# Reshaping a minibinder for a Thermosulfurimonas protein

How can one small protein meet both a row of negative charges and an oily patch right beside it? That is the problem posed by this site on a nucleotidyltransferase domain-containing protein from Thermosulfurimonas. Glutamates need polar partners to replace the water they lose, while nonpolar groups need close-fitting cover.

The target: MVAPREIQNVEDLREFLRRFVLGRRVRIYLFGSRARGDSTETSDVDLALEGPPEEVRRLLVELSEICEESCLPQKVDLVDLNLVEESFRQRVRKEGILWAP

The starting 93-residue minibinder: PEITEEELRRFVREAVRRVRRELGEGYSNDEFALAVYEDLLRAGVIPEGGMYWVFVNRRGSLVVFRIPESESQRPLFVRIPLREVEAEEAAEQ

Predicted starting complex, target first:
Amino acid sequence: MVAPREIQNVEDLREFLRRFVLGRRVRIYLFGSRARGDSTETSDVDLALEGPPEEVRRLLVELSEICEESCLPQKVDLVDLNLVEESFRQRVRKEGILWAP
Amino acid sequence: PEITEEELRRFVREAVRRVRRELGEGYSNDEFALAVYEDLLRAGVIPEGGMYWVFVNRRGSLVVFRIPESESQRPLFVRIPLREVEAEEAAEQ
């Protein structure tokens, strides 16, 4: 019922995201310090979304709201890969960690 | 049959109005969300045991979200601003 509060840590978030994208043509990559392996427990969670533009835009709004209502102590930064430079997009695809599906 | 997001929105809006009448005043957001969830179950709008989240967000909207359980199931996400329902009901009186 108050299920967003069940998301309390980074592992909970990843598990949720895999279910969240079922039936959608969207991929979610972890990038930034956590993907490089030089993060701390308090580091932001940097996520990049790839997929059809309208689907990604809708997911960003929904996911931002869910993260706000969660008990996750870290900040979640969401990036729309449709709106970034191609070089950044390619870097995320090559160096990021696919978290969802 | 598979409910659409538009159909769910209409049913949830109706449930919000019913629950507001049933609870009156003096309820928490969590009490309200639970009552809406139970109302939707009784009405057969959502199935028992399904992966549905019902909550009031920090912006004062009642949210109903179906988390997909398989690749054949689409996510559903409905948001009803409670202040709009309150304003509509006040105008009707």

All structures and outcomes here are model predictions rather than laboratory measurements. Each step makes one or more swaps in the running best and is compared with it. Residues belong to the binder unless assigned to the target.

## L34M and N57L

L34 grazes target M1, while N57 hydrogen-bonds to target E65 and rests against target E69. What happens with methionine and leucine in their places?

The pair ranks far worse, with no reliable bound pose. Leucine cannot supply that hydrogen bond, though either swap could be responsible.

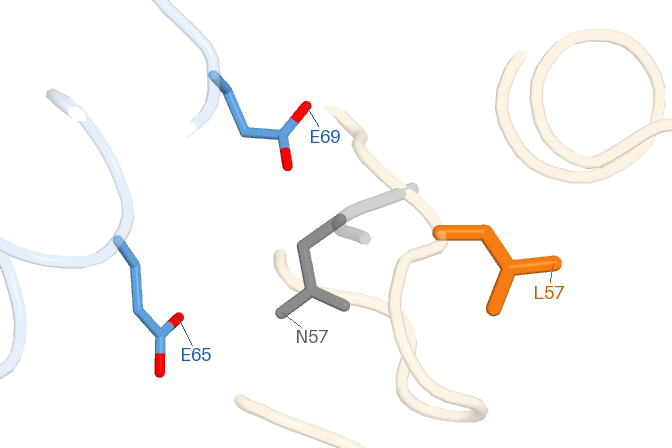
N57L beside target E65 and E69, with the old side chain gray, the new one orange and target residues blue. Here and below, any dashes link polar atoms that lie close in one sampled model; the text counts only contacts that most of the models share.

## R58I and F77P

Loop residue R58 forms a salt bridge with target E69 and hydrogen-bonds to target E68's backbone. F77, on the third strand, lies against target E62 and E65. How do isoleucine and proline compare?

They are computed to be strongly unfavorable, and the complex becomes uncertain. Isoleucine removes a charge and proline may disrupt the strand.

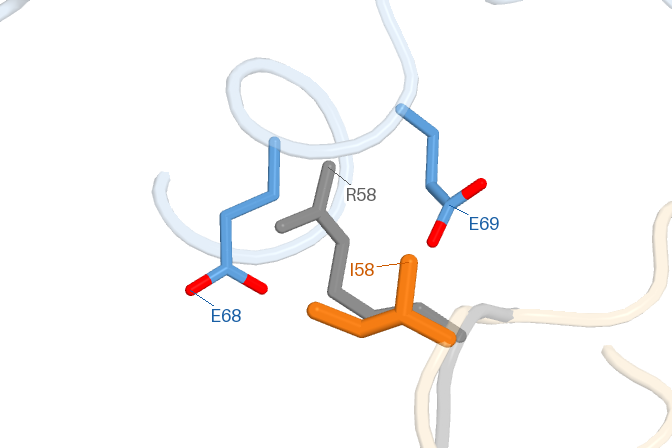
R58I beside target E68 and E69.

## E71D

Loop residue E71 only brushes target L22 and G23. Does shortening it matter?

The swap is predicted to be harmless but no help, and is not kept. D71 stays just as peripheral, although Y37 and V54 pick up contacts with target M1.

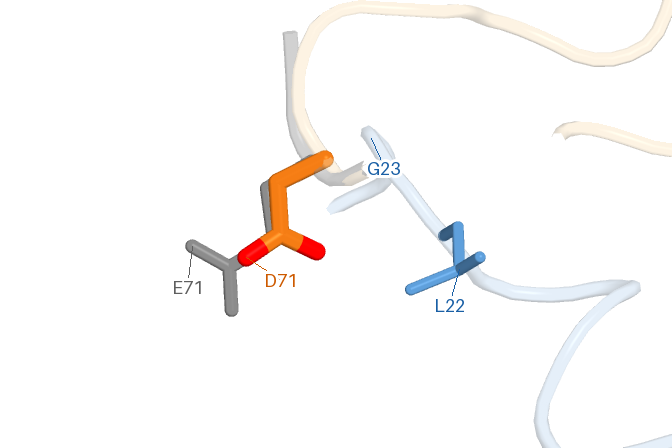
E71D near target L22 and G23.

## R58M and F77W

R58 engages target E68 and E69, and F77 covers target E62 and E65. What do methionine and tryptophan do here?

This design is inferior by the score. W77 covers the same glutamates, and M58 keeps a backbone hydrogen bond to target E69 but loses the salt bridge, a plausible cost.

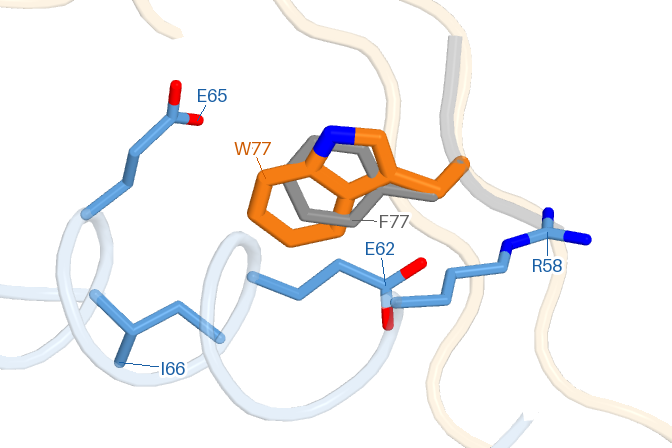
F77W among target R58, E62, E65 and I66.

## F77Y

F77 meets target E62 and E65 with a bare ring. What does adding a hydroxyl change?

It is predicted to strengthen binding, and joins the running best. Y77 lies against target E62 and I66 and hydrogen-bonds to target E65, which N57 releases. Tyrosine probably suits this border by offering both a nonpolar face and a hydrogen-bond donor.

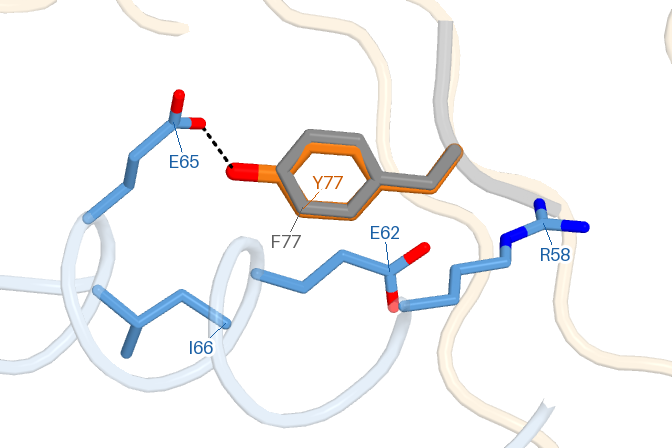
F77Y among target R58, E62, E65 and I66.

## E5V, R59Y and F65E

E5 and R59 form salt bridges with target R58 and E68, respectively. F65 nestles against target F16, F20 and I66. What follows from changing all three?

The variant ranks much worse and has no dependable pose. Lost charge pairing and a carboxylate facing the oily patch are both possible causes.

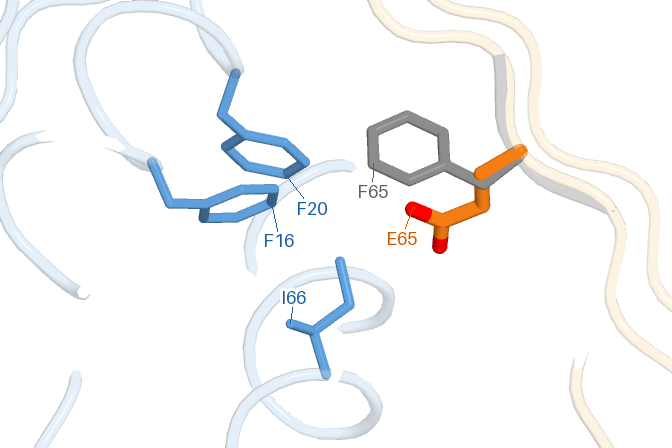
F65E, overlaid on the earlier design's pose, near target F16, F20 and I66.

## L34E, Y52W and N57T

L34 and Y52 skim target M1, and N57 now hardly reaches target E65 and E69. How does this trio fare?

It is superior by the score, so all three swaps carry forward. E34 and T57 remain marginal, and W52 makes no lasting contact, leaving the gain unexplained.

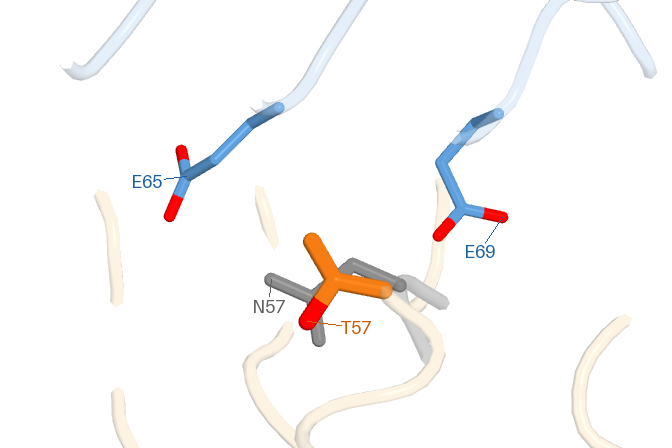
N57T near target E65 and E69.

## V54L

V54, on the first strand, has only a glancing contact with target M1. Does a longer side chain make a difference?

The ranking is essentially unchanged, and valine stays. L54 finds no stable partner on the target.

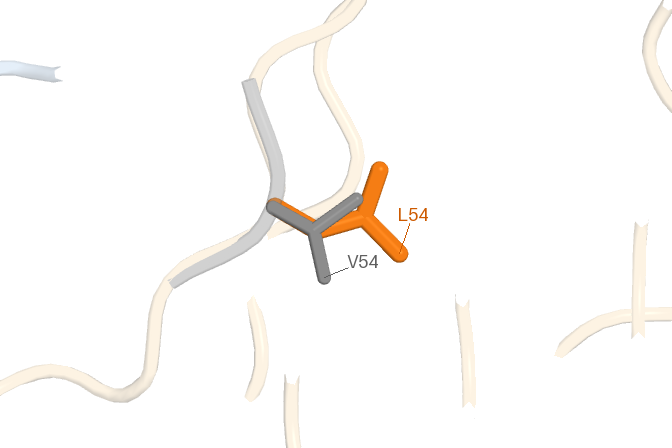
V54L, with no target residue close enough to draw.

## R59Y and E69N

R59 pairs with target E68, while binder E69 just brushes target L22. What if both become neutral?

The change is predicted to be very harmful, and the model cannot place the binder with confidence. The lost salt bridge is the likelier cause, though it is not tested alone.

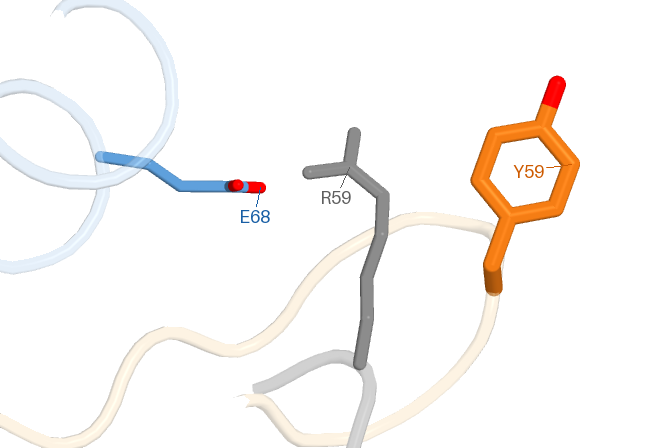
R59Y, overlaid on the earlier design's pose, near target E68.

## D30Y and R79Q

D30 on the second helix pairs with target R5, and R79 on the third strand with target E65. How do tyrosine and glutamine perform?

They rank far worse. Neither maintains contact with the target, and Y77 slips off target I66, suggesting that at least one of these salt bridges helps seat the binder.

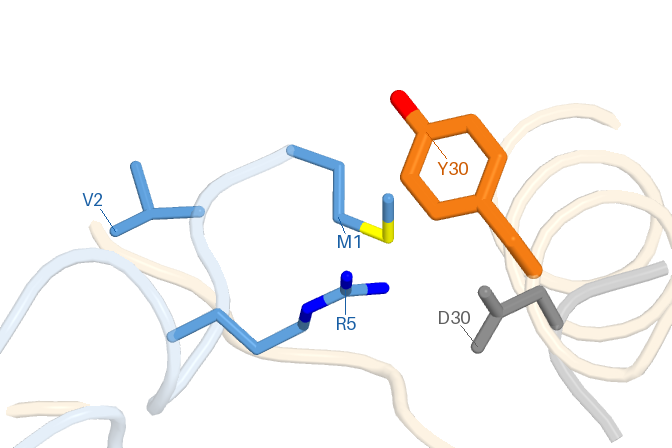
D30Y near target M1, V2 and R5.

## E22R and M51P

E22, on the first helix, has no regular target contact, and loop residue M51 grazes target R19. What do a charge reversal and a proline bring?

Together they are computed to be favorable, and both enter the running best. Their contacts are unchanged, so a stiffer loop or a more positive overall charge is only a guess at why.

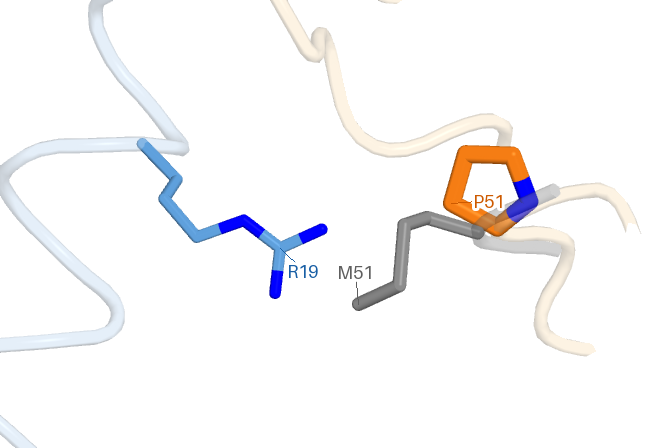
M51P near target R19.

## T57N, Y77H and R79K

All three old residues now meet target E65: T57 by packing, Y77 by a hydrogen bond and R79 by a salt bridge. How do these polar alternatives compare?

The set is greatly inferior by the score. N57 and H77 both hydrogen-bond to target E65, but K79 scarcely reaches it and H77 misses target I66. Hydrogen bonds alone seem insufficient here.

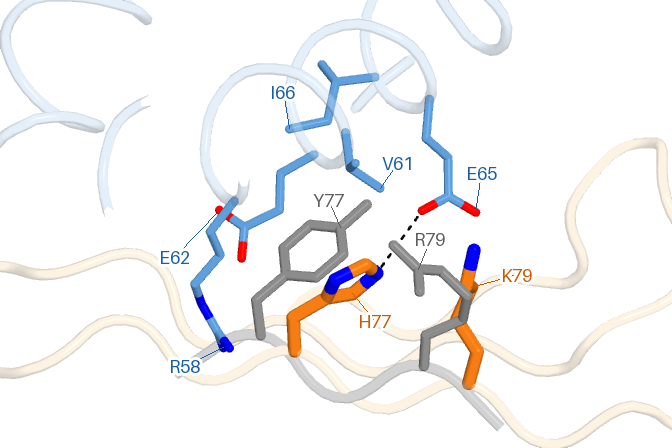
Y77H and R79K among target R58, V61, E62, E65 and I66.

## R58K, R59L and Y77R

R58 and R59 pair with target E68 and E69, while Y77 spans target E62, E65 and I66. What happens when the positive charges are rearranged?

Binding is predicted to weaken sharply, with no trustworthy pose. Net charge is preserved, so placement and shape probably matter too.

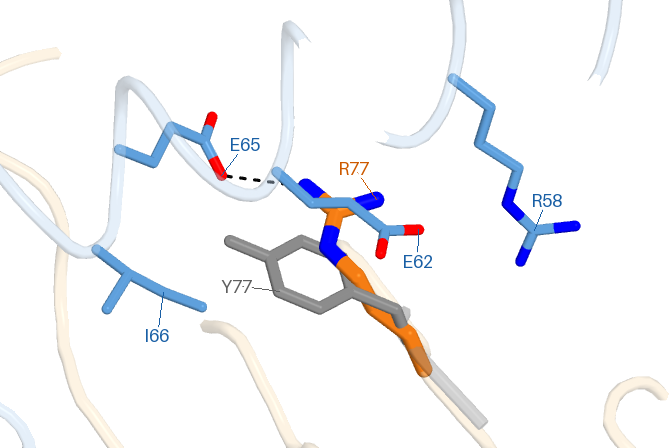
Y77R among target R58, E62, E65 and I66.

## V54L and F65A

V54 now shares a backbone hydrogen bond with target M1, and F65 sits against target F16, F20 and I66. What comes of enlarging one and trimming the other?

The combination ranks better and becomes the running best. L54 lies against target M1 and bonds backbone to backbone with target V2. A65 loses contact, but I67 reaches target F20 and E34 meets target M1.

Removing the ring may let the surfaces settle differently. V54L alone changed little earlier, but in a different background, so neither swap can take sole credit.

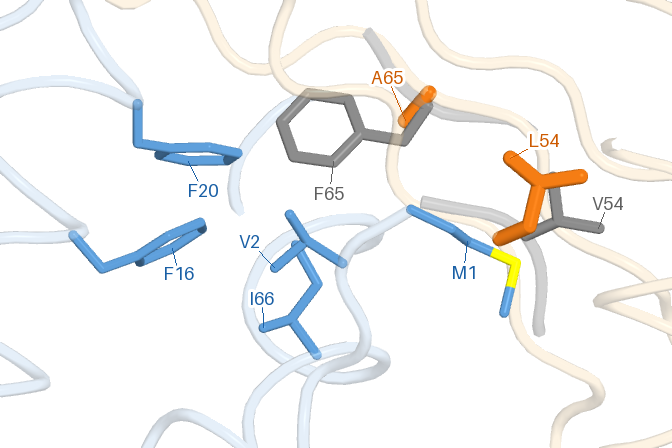
V54L and F65A with target M1, V2, F16, F20 and I66.

## I67P, S70D and R79A

Loop residue I67 covers target F16, R19 and F20, with a backbone hydrogen bond to that arginine. S70 skims target L22, and R79 pairs with target E65. What is the combined effect?

It is computed to be highly unfavorable. P67 hardly reaches target R19, D70 stays peripheral and A79 makes no lasting contact. Lost packing and the missing salt bridge may both contribute.

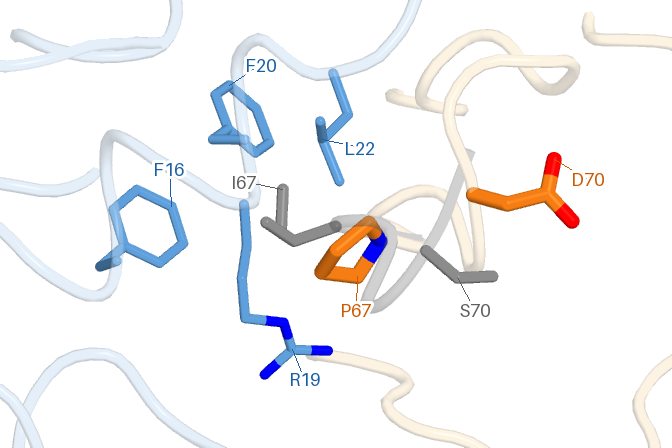
I67P and S70D near target F16, R19, F20 and L22.

## Y77L

Y77 rests on target E62 and I66 and hydrogen-bonds to target E65. How does leucine compare?

This single swap is predicted to weaken binding greatly. L77 touches target F20 and E62 but gives up target E65 and I66, and L54 loses its bond to target V2. Nonpolar bulk apparently cannot replace the ring and hydroxyl.

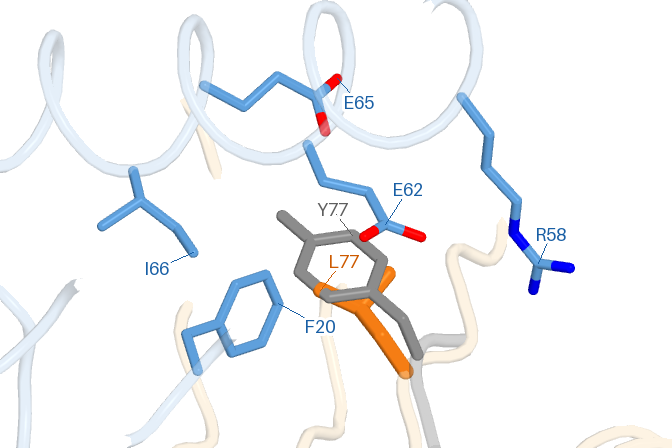
Y77L among target F20, R58, E62, E65 and I66.

## I67P and Y77F

I67 covers target F16, R19 and F20, and Y77 donates a hydrogen bond to target E65. What do proline and phenylalanine make of these sites?

The pair ranks far worse. P67 retains only target F20 and, lacking an amide hydrogen, cannot donate a backbone hydrogen bond. F77 packs against target E62, E65 and I66 without bonding to them. Both losses probably count.

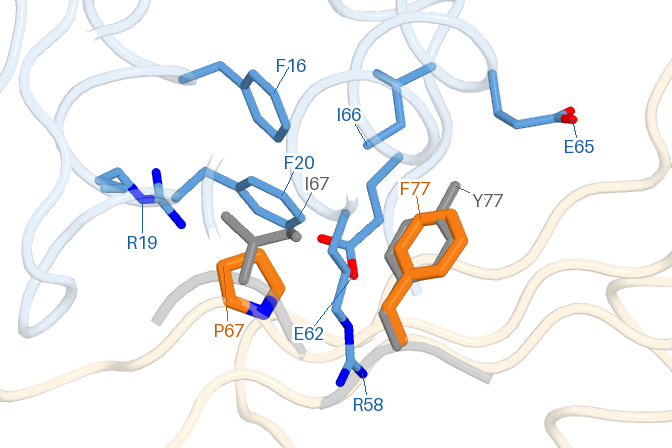
Y77F and I67P among target F16, R19, F20, R58, E62, E65 and I66.

## What this target wants

The overall best design carries E22R, L34E, M51P, Y52W, V54L, N57T, F65A and F77Y. It ranks far better than the start, with a confidently modelled interface.

Its sequence: PEITEEELRRFVREAVRRVRRRLGEGYSNDEFAEAVYEDLLRAGVIPEGGPWWLFVTRRGSLVVARIPESESQRPLYVRIPLREVEAEEAAEQ

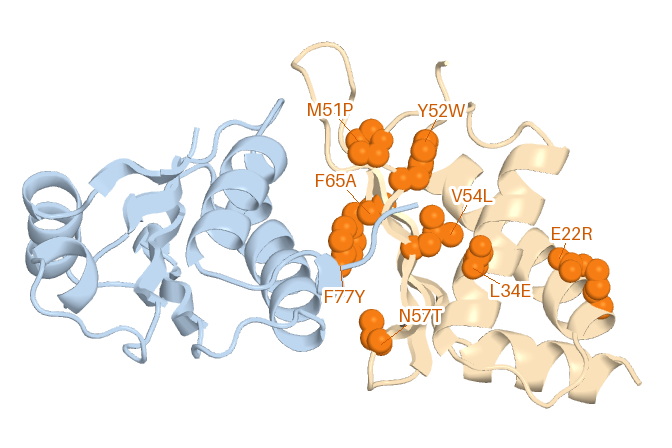
The final complex, with the target pale blue, the binder pale orange and side chains that differ from the start as orange spheres.

The predictions most clearly favor tyrosine at 77, with its ring against target E62 and I66 and its hydroxyl at target E65. They also favor keeping R58, R59 and R79 opposite target E69, E68 and E65, and acidic E5 and D30 opposite target R58 and R5, although these were only changed in combinations.

The modelled nonpolar interface relies on I67 over target F16 and F20, and on W53 and F55 around target P4, though the latter two were never varied. W52 and L54 add backbone bonds to target V2. Position 65 can be small, at least alongside L54.

The predictions argue against designs that drop the salt bridges, put proline at 67 or 77, or point a carboxylate from position 65 into the oily patch.